# Side-chain replacements in a minibinder against SecB

The starting design was a 79-residue minibinder, modelled with the edge of its sheet against a strand of the protein-export protein SecB from Alphaproteobacteria.

Target sequence: MADDTTPDFTPETLTNGEDNSPAIGLISQYVKDLSFENPNAPAVYQWQSAPQMDVQFNIGAEGVGENLFEVTLKIDVTAKNDEGTGFVVELKYAGLFGVRNIPEDQLQPFFLAEAPRILFPFARRVVADAVRDGGFPPFLLEPIDFHGLFQQQLQAQQGDGQTMAAPAGEA

Starting design: GRIKVLFRQLSPNIFMIVFFFEDDGRRSMDLYILNILDEEDREELKEIGEALIASDDDDSEEAMEAFEEFLRRRRNRNQ

Modelled complex:
Amino acid sequence: MADDTTPDFTPETLTNGEDNSPAIGLISQYVKDLSFENPNAPAVYQWQSAPQMDVQFNIGAEGVGENLFEVTLKIDVTAKNDEGTGFVVELKYAGLFGVRNIPEDQLQPFFLAEAPRILFPFARRVVADAVRDGGFPPFLLEPIDFHGLFQQQLQAQQGDGQTMAAPAGEA
Amino acid sequence: GRIKVLFRQLSPNIFMIVFFFEDDGRRSMDLYILNILDEEDREELKEIGEALIASDDDDSEEAMEAFEEFLRRRRNRNQ
């Protein structure tokens, strides 16, 4: 099934002259940097202890032209146990977004919540593929509720000193 | 800059810490998902997490330093 009536950010939509409707859309997405280290191969495949997995994300946005923003998801995964380092993955995964007539207060939720929500499934696949190609069991990053985290941050800000710490079992 | 912190225990051994930064009009987010198997380390991280979310601006530097030192010790222990 082919359907090419999907709206996009082509010059055709810009030639209207009267189109002031707010719009934001993904123009492209790409790996900016990917590294995988397997420093103890092949001995690592005989190790007995289960690894501890630590994940760090950094999410930021940068203006790269008129009404153009690059949102980068930096993902660092380290697998270690008492025998040593299993693997290390470092990924910078990005999306280029075009923006038209979006108020500043709406850009923040988009850059810190919606853009990561869009990009994360692709970035998690890149990480999973790297780990699998390293000879390790499947590793897929757990889903993250970026919108929920952003909303909790807003409630903490409005609450003035109130914590947003969740009880055990809340997601 | 301003920092807001969320601290959540996702399971008995897994913790999520989220930092939201705002500095000079720019905004970013750092998120940590840590799998802590040692009971003493879990209790230490819970104390650090409580300090992070209770902190005002001055106390937040001390809590942040404690968190960074916790991460550093964790990294060095596995070497």

All structures were computed, and whether a replacement strengthened, weakened or preserved binding was likewise predicted rather than measured.

On the binder's third strand, M29, L31 and I33 formed backbone hydrogen bonds with target I59, F57 and V55, respectively. Its first two strands lay against the target helix bearing L149, Q152 and Q153, while binder L34 and R74 met target D54. Each candidate was made from the best design so far, termed the parent, and compared with it.

## R to G at position 8, M to H at 29, I to V at 53

These replacements severely impaired predicted binding and were discarded. No reliable pose emerged, so new contacts could not be assessed. Binder R8 had hydrogen-bonded to target Q152, and M29 had rested against target I59 and F146. Disturbing either site could have contributed.

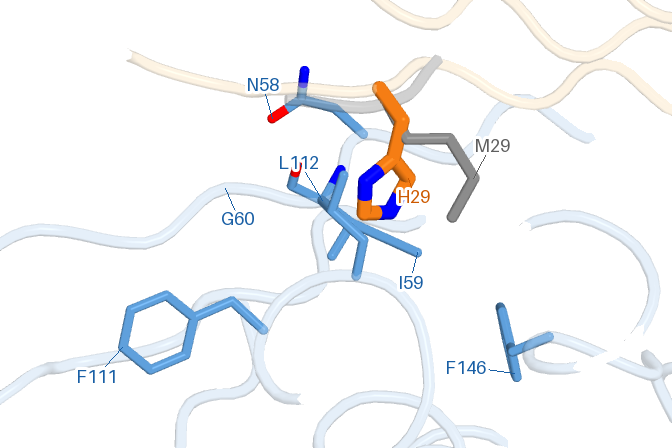
M to H at position 29, overlaid on the parent's pose near target I59 and F146, with the old side chain gray, the new orange and target residues blue. In every panel, a dashed line is a polar contact in that particular model; the text goes by what most predictions agree on, which may be fewer bonds.

## L to W at position 31, N to E at 78

With this pair, the complex was predicted to form far less readily, and the parent was kept. The candidate could not be placed reliably. Binder L31 had nestled against target F57 and I144, whereas N78 made only glancing contact, so crowding by tryptophan seemed the likelier cause.

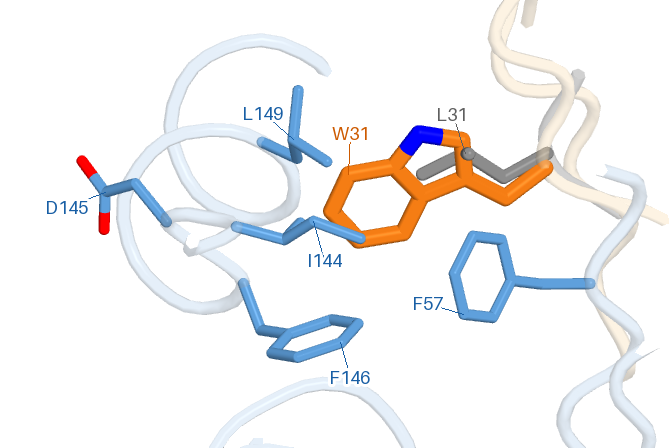
L to W at position 31, overlaid on the parent's pose near target F57 and I144.

## K to F at position 4, F to L at 20, L to R at 37

Predicted binding improved, and this candidate became the parent. In a shifted pose, binder F4 lay against target Q152, Q153 and A156, while the smaller L20 retained only target Q153. Binder loop residue R37 added hydrogen bonds to target Q52 and the A50 backbone. Aromatic coverage of the helix and polar anchoring of the loop may both have helped.

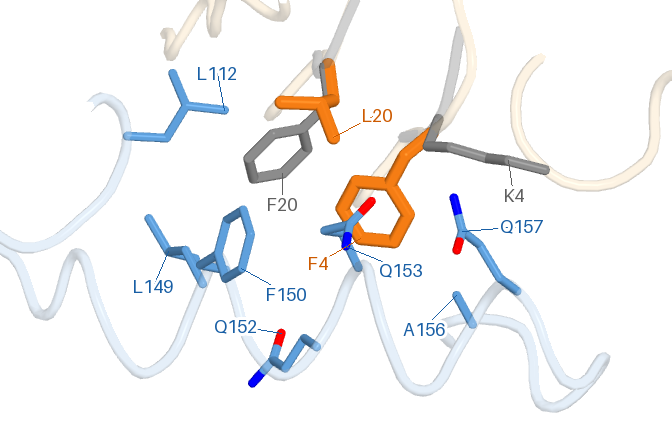
K to F at position 4 and F to L at 20, with target Q152, Q153 and A156.

## I to R at position 14, D to Q at 30

The computed result was enhanced binding, and both replacements were carried forward. Binder I14, on the second strand, had lacked a steady partner, but R14 formed a salt bridge with target E142. Binder Q30 gave up aspartate's hydrogen bond to target N58. The new charge pair was a plausible benefit, though it was not tested alone.

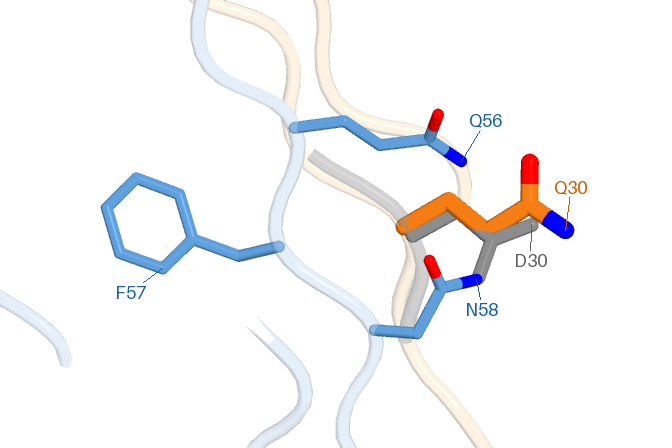
D to Q at position 30, with target Q56, F57 and N58.

## L to Y at position 20, M to V at 29, R to Y at 37

This complex was expected to form much less readily, so the parent stood. The pose shifted, with binder Y20 hydrogen-bonding to the target backbone at L149 and F150, and V29 preserving the strand pairing. Binder Y37, however, lost all of arginine's hydrogen bonds to target residues 50–52, which may have outweighed the gains.

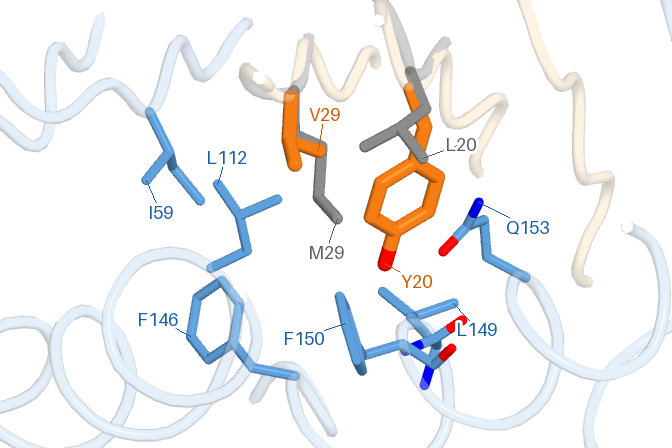
M to V at position 29 and L to Y at 20, with target I59, L112 and F150.

## R to Y at position 27, M to H at 29, L to A at 34

Modelled binding deteriorated sharply, and the candidate was dropped. Binder H29 stayed paired with target I59 and added a hydrogen bond to target Q153. However, binder Y27 lost a backbone hydrogen bond to target Q108, and A34 only grazed target D54. The third strand may have loosened at both ends.

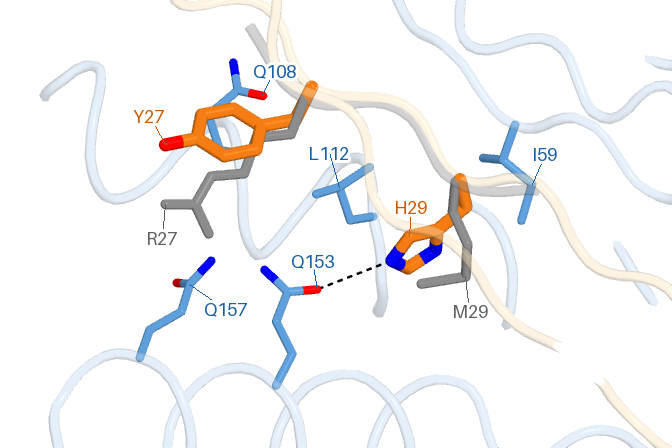
M to H at position 29 and R to Y at 27, with target I59, Q108 and Q153.

## F to H at position 4, Q to E at 30, D to Y at 57

These changes impaired predicted binding and were not kept. Binder E30 hydrogen-bonded to target Q56 and N58, and binder Y57 found no steady partner. In the shifted pose, H4 lost target Q152 and R37 lost two hydrogen bonds. The smaller, more polar ring possibly covered the target helix less well.

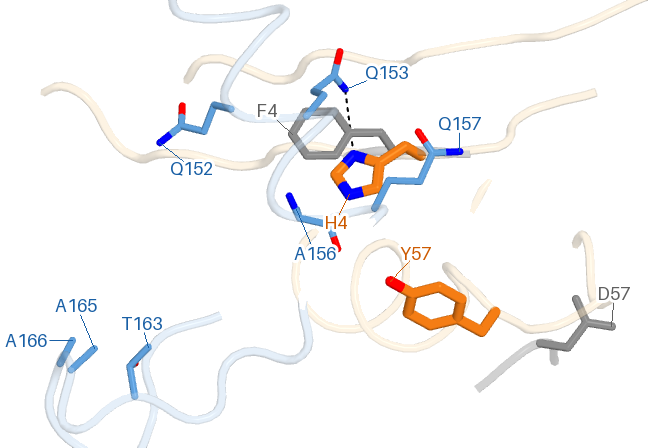
F to H at position 4 and D to Y at 57, with target Q152, Q153 and A156.

## L to D at position 34, I to V at 36, R to V at 75

The complex was predicted to assemble far less readily, leaving the parent in place. Binder D34 put a negative charge beside target D54, where leucine had packed, suggesting repulsion. Binder V75 also lost a backbone hydrogen bond to target K80, while position 36 had little contact to lose.

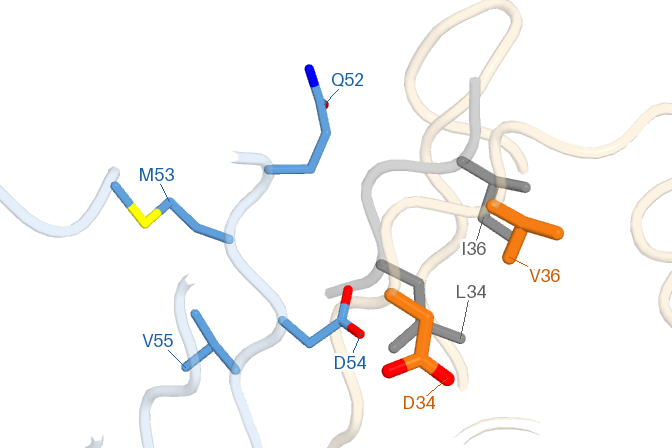
L to D at position 34 and I to V at 36, with target Q52 and D54.

## I to Q at position 3, R to Q at 26, M to G at 29

Computed binding fell far below that of the parent, which was retained. Binder Q26 lost the salt bridge to target E104, G29 lost both pairing and packing with target I59, and the pose moved. Glycine's flexibility may have destabilized the strand. Binder position 3 had no steady contact before or after.

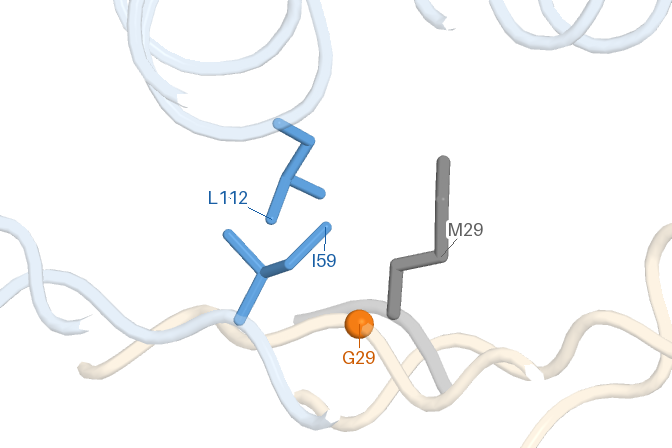
M to G at position 29, with target I59 and L112.

## R to M at position 27, L to R at 31, S to T at 60

A large impairment of binding was predicted, and the candidate was set aside. It had no dependable pose. Binder R31 would probably bury a charge against nonpolar target F57 and I144. Removing binder R27 from target Q108 might also have mattered, whereas binder S60 had made no steady contact.

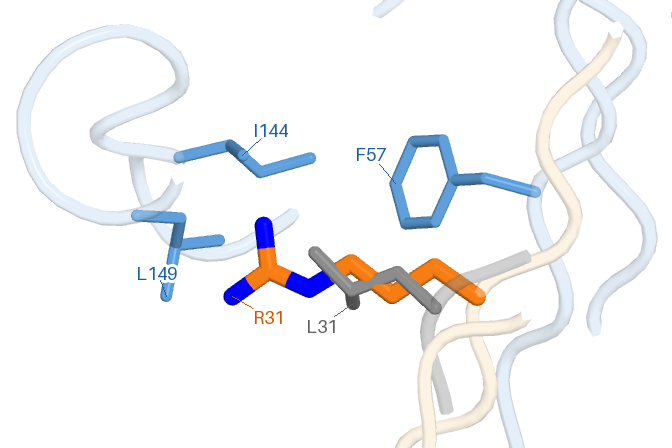
L to R at position 31, with target F57, I144 and L149.

## L to I at position 31, Y to W at 32, N to E at 35

With these replacements, the complex was expected to form more readily, and all three entered the parent. Binder I31 kept target F57 and exchanged I144 for F146 and L149. W32 rested on target Q56 without tyrosine's hydrogen bond, and E35 extended the backbone pairing to target M53. Longer pairing and fuller hydrophobic packing could each explain the gain.

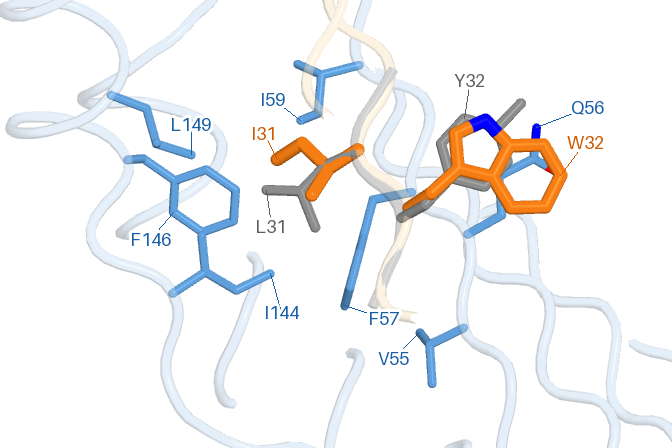
L to I at position 31 and Y to W at 32, with target Q56, F57, F146 and L149.

## L to F at position 6, R to Y at 27, R to M at 74

Predicted binding declined, and the parent remained. Binder F6 and Y27 added packing against target L149 and L112, respectively. However, Y27 lost the hydrogen bond to target Q108, and binder M74 lost the salt bridge to target D54. The added nonpolar contact apparently did not compensate.

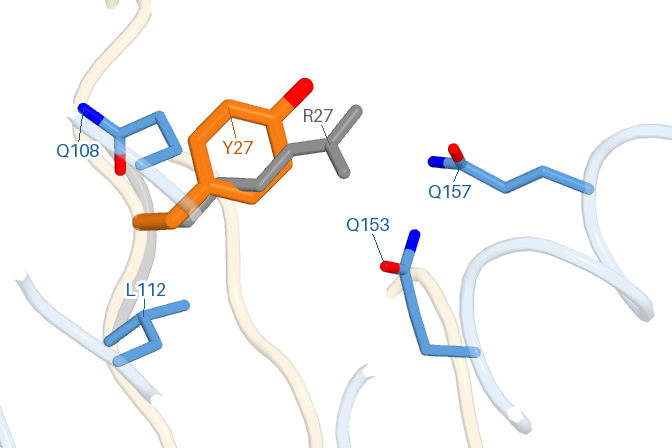
R to Y at position 27, with target Q108 and L112.

## L to H at position 34, E to A at 35, D to S at 57

This combination weakened modelled binding and was rejected. Binder H34 hydrogen-bonded to target D54 instead of packing against it, and A35 kept only its pairing with target M53. Binder I31 also lost target L149, so reduced packing was a possible cause. Binder S57 had no steady contact.

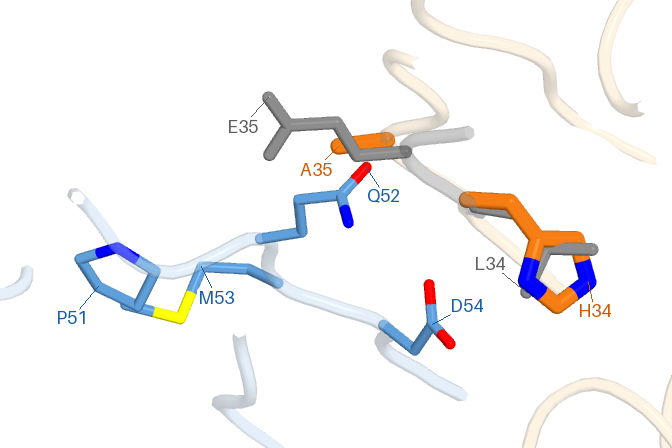
E to A at position 35 and L to H at 34, with target Q52, M53 and D54.

## Q to M at position 9, I to L at 33, D to S at 57

The complex was predicted to form about as readily as before, and the parent was kept. Binder L33 remained paired with target V55 and reached target F57, M9 met target G169, and binder S57 stayed unengaged. Hydrogen bonds lost by binder R27 and E35 may have offset these additions.

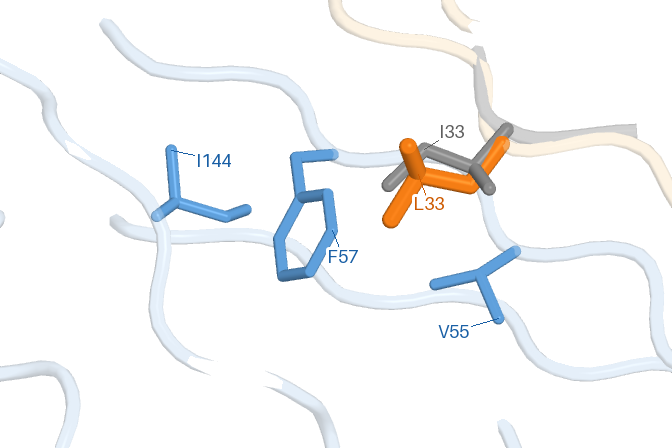
I to L at position 33, with target V55, F57 and I144.

## L to M at position 6, M to T at 29, R to S at 37

Computed binding deteriorated greatly, and nothing was carried forward. As the pose shifted, binder M6 moved from target Q152 to Q153, A156 and T163. Binder T29 lost its pairing with target I59, and S37 bonded to target Q52 and D54 but no longer to A50 and P51. Lost anchoring near both ends of the strand was a plausible cause.

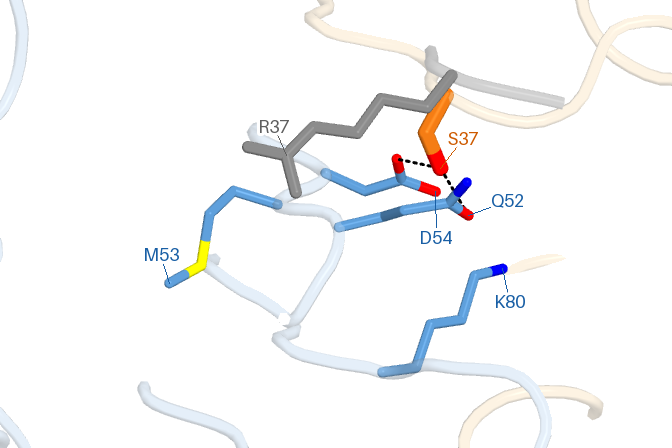
R to S at position 37, with the parent overlaid on the new pose near target Q52 and D54.

## V to A at position 18, L to K at 34, E to Q at 35

The predicted effect was weaker binding, so the parent stood. Binder K34 gained a salt bridge with target D54, and Q35 preserved glutamate's contacts, but A18 scarcely reached target L149. That loss may have mattered, although binder M16 and M29 now touched L149, and the contacts did not clearly explain the result.

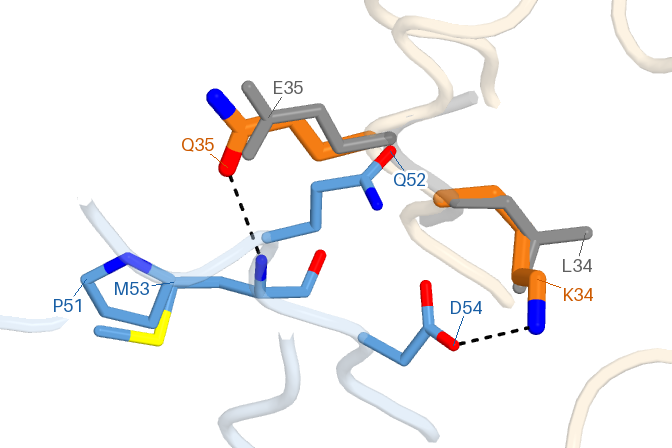
E to Q at position 35 and L to K at 34, with target Q52, M53 and D54.

## L to P at position 6, L to E at 34

This complex was expected to form far less readily, and the pair was discarded. Binder E34 placed a like charge beside target D54, while P6 left target Q152 for Q153 and M164. Proline lacks a backbone amide hydrogen and may have distorted the first strand, compounding the likely repulsion.

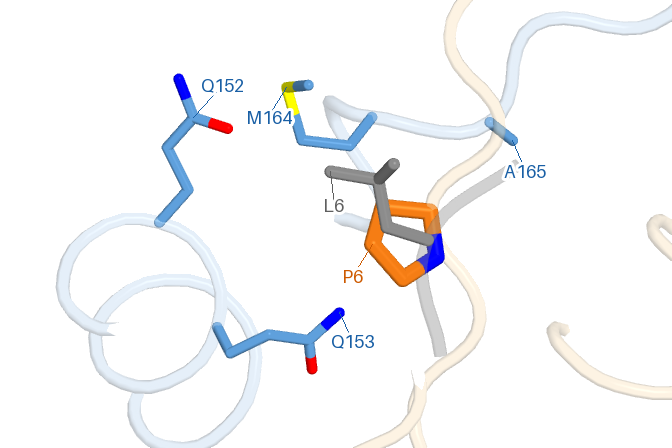
L to P at position 6, with target Q152, Q153 and M164.

## The final design and what the predictions favored

The best design carried F4, R14, L20, Q30, I31, W32, E35 and R37. It was predicted to bind far better than the starting design, with a confidently modelled interface.

Final sequence: GRIFVLFRQLSPNRFMIVFLFEDDGRRSMQIWILEIRDEEDREELKEIGEALIASDDDDSEEAMEAFEEFLRRRRNRNQ

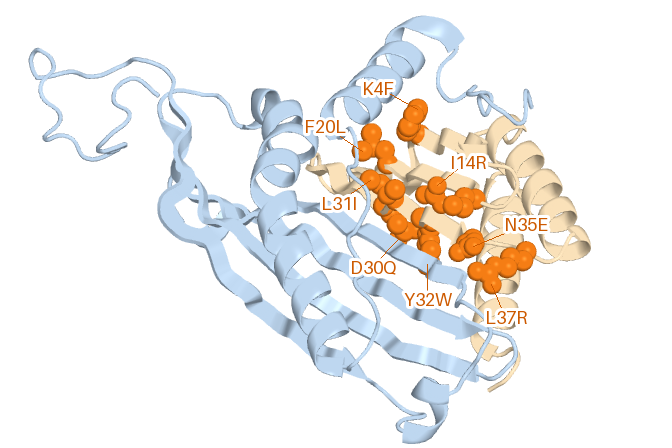
The final complex, with the target pale blue, the binder pale orange and side chains differing from the start as orange spheres.

The predictions favored an edge strand pairing binder positions 29, 31, 33 and 35 with target I59, F57, V55 and M53. Medium-sized hydrophobic side chains suited its core: methionine at 29, isoleucine at 31, and isoleucine or leucine at 33. Glutamate and glutamine made equivalent contacts at 35. Against the target helix, the preferred binder offered nonpolar F4, L6, V18 and L20.

Around this core, the models favored binder arginines at 14, 26 and 74, opposite target E142, E104 and D54. Further arginines at 8, 27 and 37 engaged target Q152, Q108 and the A50–P51 backbone, respectively.

Because replacements came in groups, preferences at single positions remained inferences. The predictions argued against tryptophan or arginine at binder position 31, glycine or proline within the strands, and giving up M29 or R37. Leucine was favored at 34, where every alternative appeared in a poorer candidate and acidic residues faced the like charge of target D54.